# Side-chain edits in a nanobody against a nuclear transport factor 2 family protein

The nanobody covered a largely hydrophobic surface on its target, a nuclear transport factor 2 family protein from Pseudomonadaceae. Helical leucines and valines lay alongside aromatic and aliphatic side chains from strands and loops, with a glutamate offering hydrogen bonds.

Target sequence: MAHKPYEGAPAVNLILNTVLQVFEGFRYHRELASAEGRDVVLEFSASVGDRELKGIDLIRFDETGRIIEFEVMVRPMSGLQALGDEMKRRLAAYGGS

Starting nanobody: EVQLVESGGGLVQPGRSLTLSCAASGFTVSAAKMGWYRQAPGKQRELVAAIIQSNINYADSVKGRFTISRDNAKNSIYLQMNSLRPEDTALYYCAAGILPLHLHTPWGQGTQVTVSS

Predicted structure:
């Protein structure tokens, strides 16, 4: 499986580093799971700039452990807007898509 | 820079054990879904084991033999592989979905495990 680096590898790292920089103070608080462990909710908090936000990751796994549903919900709206605006600004500065 | 480096592979006899290690940098393993994957020649890459917070999942073929663990202080995950079989021969990778958005890290070079008499 030795590949040459793809053209997308630098773009993937840009997106990952952008996300890691945009979320400040990220941490998880509560973890809720169905009895079988296939549905999981992870509650988190973070900041984007001077805006505090909280959210959840709503995750469903299949029997092989792969994620088949992944949804992120964030509050408040101003925090969500700050996240969206900051991601857009940083990615536009790099000409990324 | 986000980076994951696999190590610990080798040539072993059936029935023996190996421990694989995956050192992460550029993100915190506790803030990610972490996984071990493997790819045998001519086959698709498949999930072996995954850990996200306290939730752990294994492929059926390795349940009871393999154990994934996470060491937050070393920012690393491990795969303890016991009772190795020739069918476990593969190139093993670690990878992450960085939370909360589950953005997948690039694949690394992997570490080869060969189980042969």
């Amino acid at each position: 499986m030795a590949h040459k680096p793809y053209e997308g590898a630098p773009a993937v790292n840009l997106i990952l580093n952008t996300v890691l920089q945009v979320f400040e103070g990220f941490r998880y608080h509560r973890e809720l799971a169905s009895a079988e462990g296939r549905d999981v909710v992870l509650e988190f908090s973070a900041s984007v700039g001077d805006r505090e936000l909280k959210g959840i990751d709503l995750i469903r796994f299949d029997e092989t452990g792969r994620i088949i549903e992944f949804e992120v919900m964030v509050r408040p709206m101003s925090g969500l807007q700050a996240l969206g605006d900051e991601m857009k600004r940083r990615l536009a500065a790099y000409g990324g898509s | 820079e986000v980076q994951l480096v696999e190590s610990g592979g080798g040539l072993v006899q059936p029935g023996r054990s190996l421990t694989l290690s995956c050192a992460a940098s550029g993100f915190t393993v506790s803030a990610a879904k972490m996984g071990w994957y493997r790819q045998a020649p001519g086959k698709q890459r498949e999930l072996v084991a995954a850990i996200i917070q306290s939730n752990i999942n294994y492929a059926d073929s390795v349940k009871g033999r393999f154990t994934i663990s996470r060491d937050n202080a070393k920012n690393s995950i491990y795969l303890q592989m016991n009772s190795l079989r020739p069918e476990d021969t593969a190139l093993y990778y670690c990878a992450a979905g960085i939370l909360p958005l589950h953005l997948h890290t690039p694949w690394g070079q992997g570490t080869q495990v060969t189980v042969s008499s």

All structures were computed, and every statement about binding is a prediction from a modelled interface rather than a measurement. Each variant was made from the best design so far, the incumbent, and compared with it. Numbering runs sequentially along each chain and follows no antibody scheme.

## K33Y and H102F

Predicted binding after K33Y and H102F was tentatively unchanged, and the start remained the incumbent. In CDR1, Y33 kept the lysine's contact with target I67, reached F61 and hydrogen-bonded to the G65 backbone. In CDR3, F102 met target I67 and F70, as histidine had. The added contacts brought no evident net benefit.

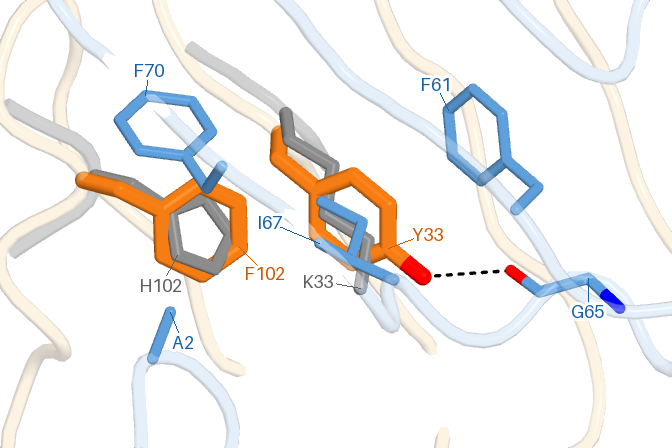
K33Y and H102F near target F61, G65, I67 and F70, with old side chains gray, new ones orange and target residues blue. These views use one predicted model apiece and draw its polar contacts as dashes; the text follows the consensus of the predictions, so the two can differ.

## S30W and S54I

The computed binding call for S30W with S54I was a loss. S30 in CDR1 had only grazed target Y28, whereas S54 in CDR2 had hydrogen-bonded to target E31 through both backbone and side chain. No reliable pose emerged, so either the missing hydroxyl or the bulky tryptophan could have been responsible.

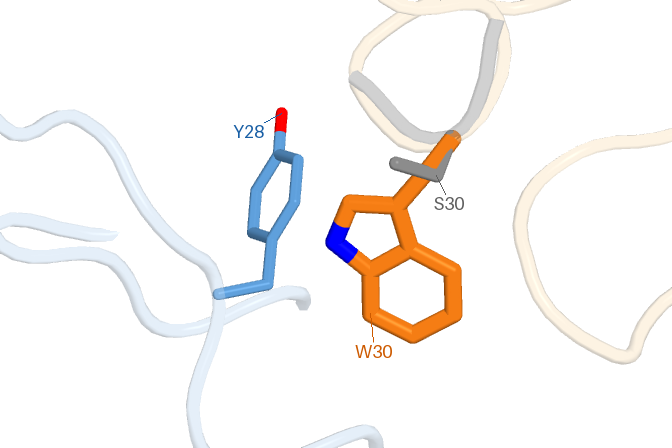
S30W beside target Y28, with the variant laid onto the earlier pose.

## N55I

With N55I, the modelled interface likely scored about the same as the incumbent's, and the edit was not kept. N55 in CDR2 had hydrogen-bonded to the backbone of target G37 and rested against V40 and F61. Isoleucine retained only V40, and binder S54 lost its backbone bond to target E31, suggesting that these interactions were dispensable here.

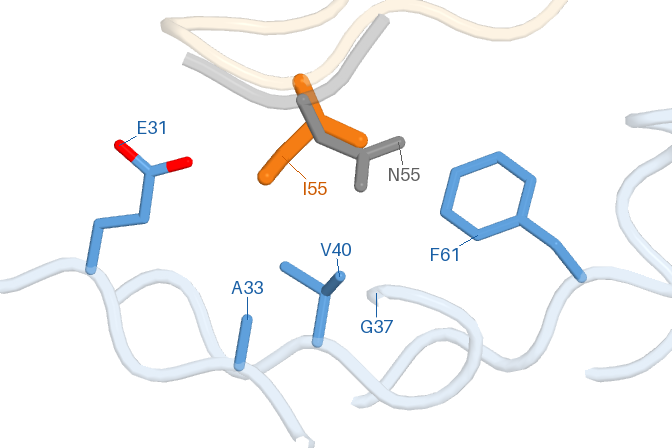
N55I among target E31, G37, V40 and F61.

## N55I and H102F

Predicted binding after N55I with H102F was tentatively reduced. The variant could not be placed with confidence, leaving the fate of the histidine's contacts with target I67 and F70 unknown. Each edit had appeared in a neutral variant, so small costs may have accumulated.

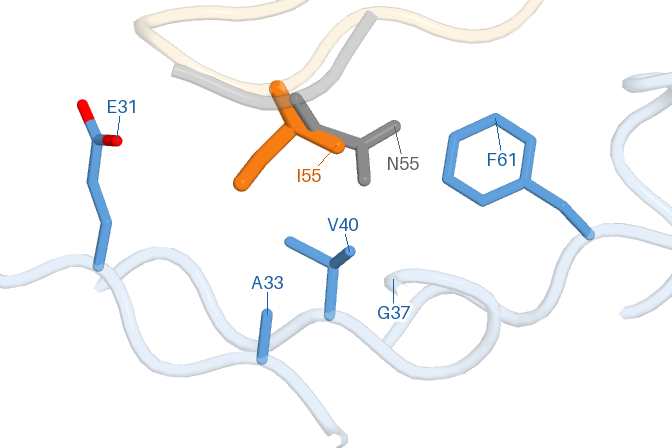
N55I near target G37, V40 and F61.

## N55V and P106A

For N55V with P106A, the prediction was a loss of binding. Valine could not reproduce the asparagine's side-chain bond to target G37, while alanine removed a rigid CDR3 ring that had touched target V12. No dependable pose was available, and the two effects could not be separated.

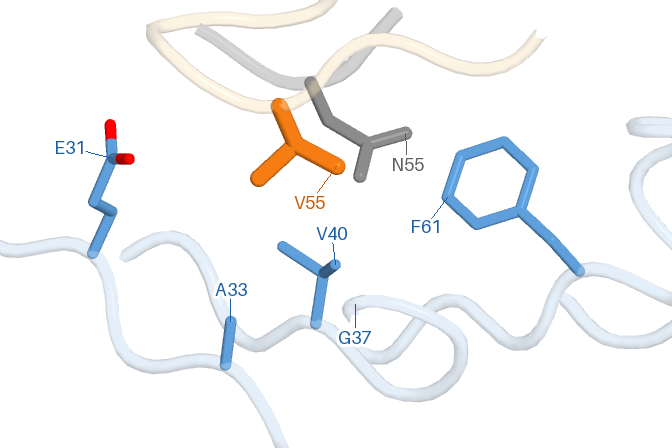
N55V near target G37, V40 and F61.

## A31T and L99M

With A31T and L99M, the modelled interface likely scored far better than the incumbent's, and both edits were carried forward. T31 in CDR1 kept target F26 and added Y28. M99 in CDR3 kept target Y28 and F70 and added F26 and D57. The larger threonine and the longer, flexible methionine plausibly filled this aromatic patch more completely, although neither was tested alone.

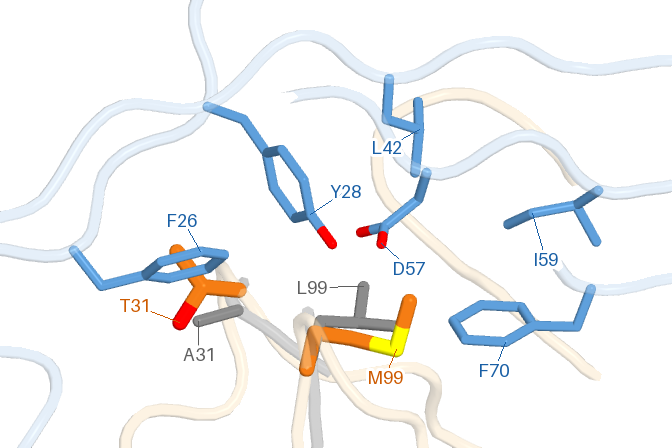
A31T and L99M among target F26, Y28, D57 and F70.

## I52L

Predicted binding after I52L was tentatively improved, and this variant became the incumbent. Both isomers lay against target L42 from CDR2, and binder M99 lost its contact with target D57. The contacts did not explain the gain, though moving the branch point away from the backbone may have eased the fit.

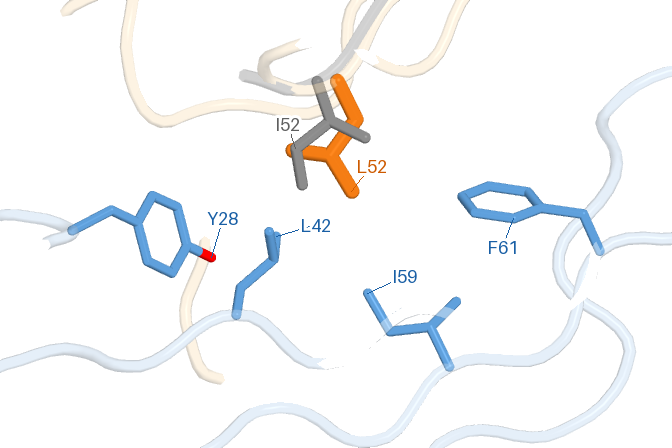
I52L beside target Y28, L42, I59 and F61.

## P100I

The computed binding call for P100I was a large loss. P100 in CDR3 had nestled among target F23, F26 and F44, and the variant yielded no trustworthy pose. Because isoleucine is also hydrophobic, proline's compact shape or its restraint of the loop probably mattered.

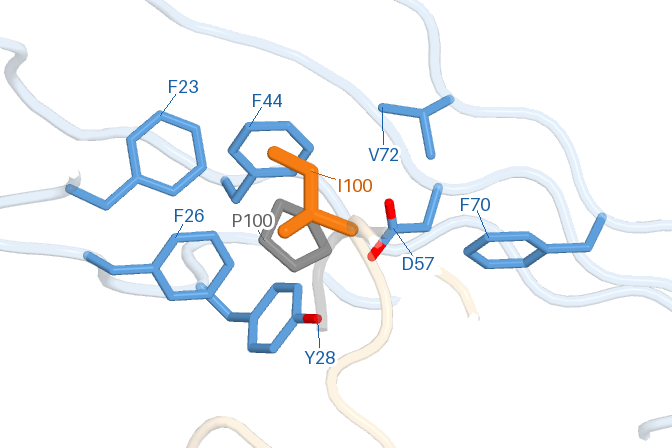
P100I among target F23, F26 and F44.

## P100I and L101G

With P100I and L101G, the modelled interface likely scored far worse than the incumbent's. Besides losing the proline, CDR3 gave up the leucine that had covered target V19 and F23. The pose was uncertain, but any flexibility from glycine evidently failed to rescue P100I.

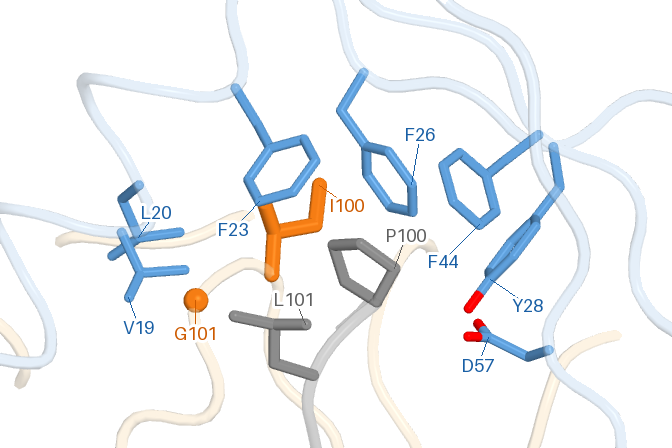
P100I and L101G laid onto the earlier pose, near target V19, F23, F26 and F44.

## N55I and G97E

Predicted binding after N55I with G97E was tentatively improved, and both edits entered the incumbent. I55 gave up the hydrogen bond to target G37, kept F61 and added E31 and V40, while binder K33 also reached target F61. In CDR3, E97 brushed target I67, where glycine had made no stable contact. The earlier neutrality of N55I hinted at a role for E97, but the background had since changed, so neither edit could be credited alone.

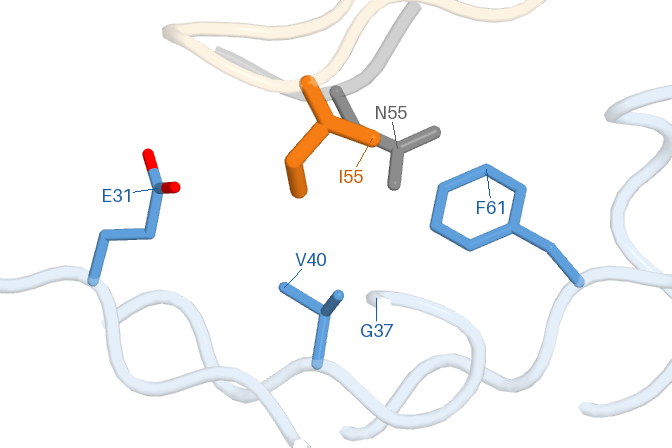
N55I against target E31, G37, V40 and F61.

## P100M and L103Y

For P100M with L103Y, the prediction was a large loss of binding. M100 retained the proline's phenylalanine partners and added target V72. Y103, also in CDR3, kept target L16 but exchanged M1 and V19 for G8 and a hydrogen bond to N13.

The nanobody shifted, bringing its E97 to target H3 and P5 and its M99 to target I59. Meanwhile, binder F27, T31 and L47 parted from target L20, Y28 and R66, respectively. The larger side chains may have displaced a better-fitting arrangement.

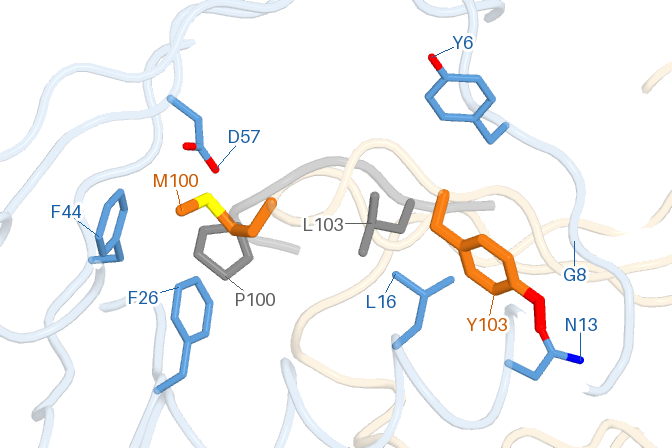
P100M and L103Y near target G8, N13, L16, F26 and F44.

## E97F

With E97F, the modelled interface likely scored far below the incumbent's. Glutamate had only skimmed target I67, and phenylalanine found no lasting partner, so the contacts explained little. A bulky nonpolar ring may have disturbed CDR3 in a way that glycine and glutamate did not.

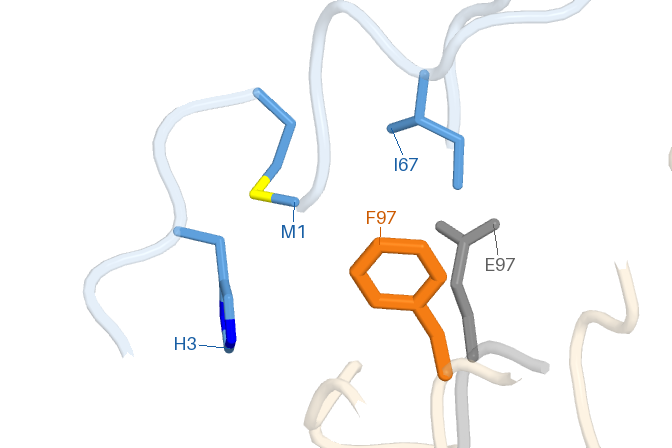
E97F near target M1, H3 and I67.

## G26K and I98W

Predicted binding after G26K with I98W was, tentatively, much reduced. G26 in CDR1 had scarcely met target L20, while I98 in CDR3 had leaned on the target's helical L16 and L20. No pose was convincing. Tryptophan may have crowded the helix, or replacing glycine may have strained CDR1.

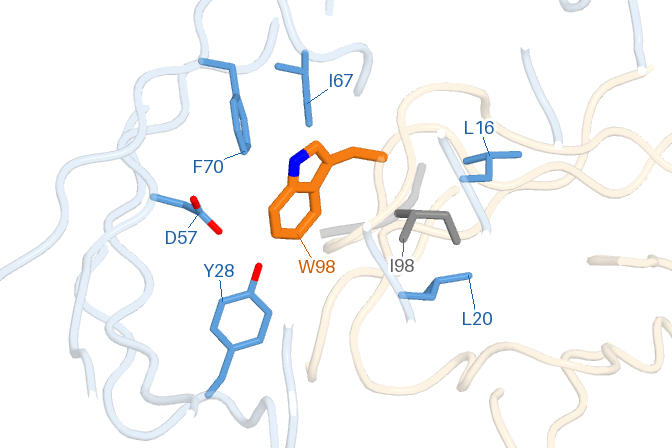
I98W laid onto the earlier pose, near target L16 and L20.

## M99L and P100S

The computed binding call for M99L with P100S was a large loss. The nanobody adopted a different pose: its residue 99 left target F26, Y28 and F70 for I59 and F61, and its residue 100 left the phenylalanines for target L20. Leucine had supported the original pose in the starting design, which cast suspicion on the polar serine without isolating it.

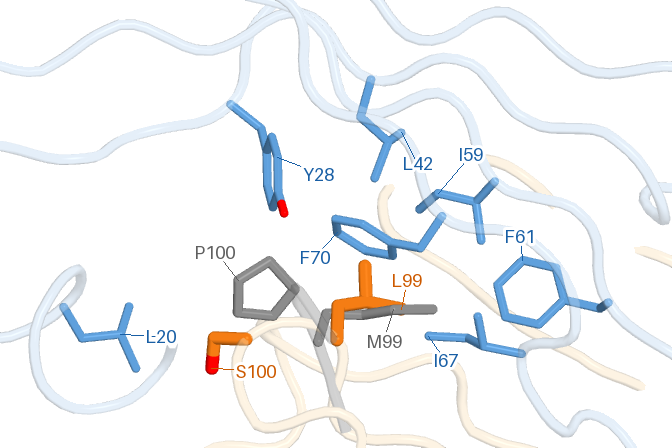
M99L and P100S near target L20, I59 and F61, with the old binder laid onto the new pose.

## Q53P

With Q53P, the modelled interface likely scored far worse than the incumbent's. Q53 in CDR2 had lain along target Y28 and L42, and the variant had no well-defined pose. Proline may have sacrificed that packing or distorted the backbone next to binder S54.

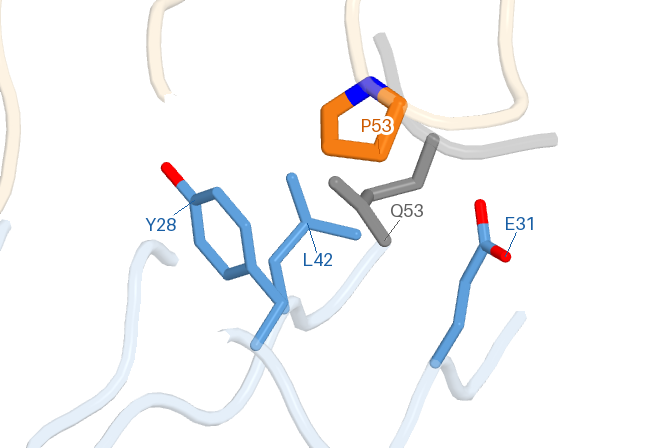
Q53P beside target Y28, E31 and L42.

## P100D

Predicted binding after P100D was, tentatively, greatly reduced. No secure pose was found, but in the proline's place aspartate would have faced target F23, F26 and F44. Burying a charge there probably compounded the loss of the ring, a loss shared by every edit at this position.

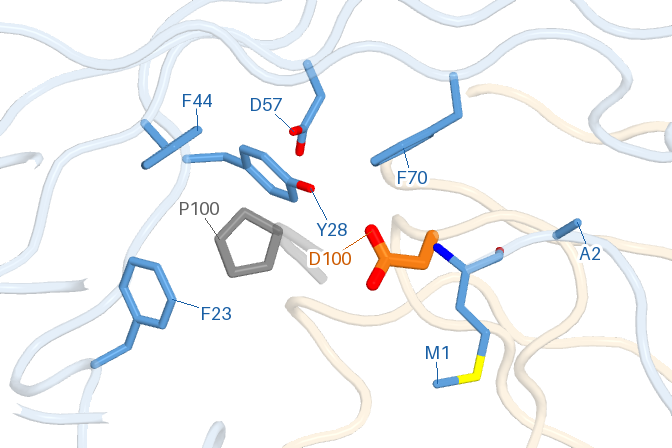
P100D laid onto the earlier pose, among target F23, F26 and F44.

## The resulting design

The best design carried A31T, I52L, N55I, G97E and L99M. It was predicted to bind far better than the start, with a confidently modelled interface.

Final sequence: EVQLVESGGGLVQPGRSLTLSCAASGFTVSTAKMGWYRQAPGKQRELVAAILQSIINYADSVKGRFTISRDNAKNSIYLQMNSLRPEDTALYYCAAEIMPLHLHTPWGQGTQVTVSS

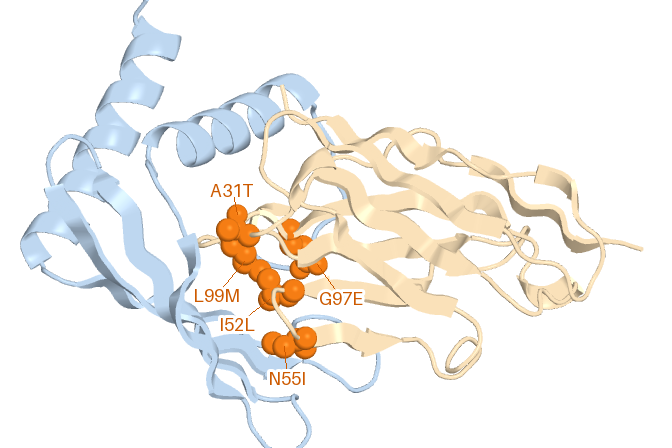
The final complex, with the target pale blue, the binder pale orange and side chains that differ from the start as orange spheres.

## What the target wanted from a binder

The predictions favored close hydrophobic packing led by CDR3. Binder P100 fitted target F23, F26 and F44, while the pairing of binder M99 and T31 covered target F26 and Y28. Aliphatic side chains at binder positions 98, 101 and 103 covered the target's helical L16, V19 and L20. In CDR2, the favored arrangement placed L52 and Q53 against target L42, with S54 hydrogen-bonded to target E31. Isoleucine at binder position 55 was favored in company with glutamate at 97.

The predictions argued against replacing binder P100, or introducing proline at 53 or phenylalanine at 97. Tryptophan at 30 or 98, isoleucine at 54 and tyrosine at 103 were also suspect, although each was tested only in a pair. Preserving loop shape and pose appeared to matter more than adding contacts.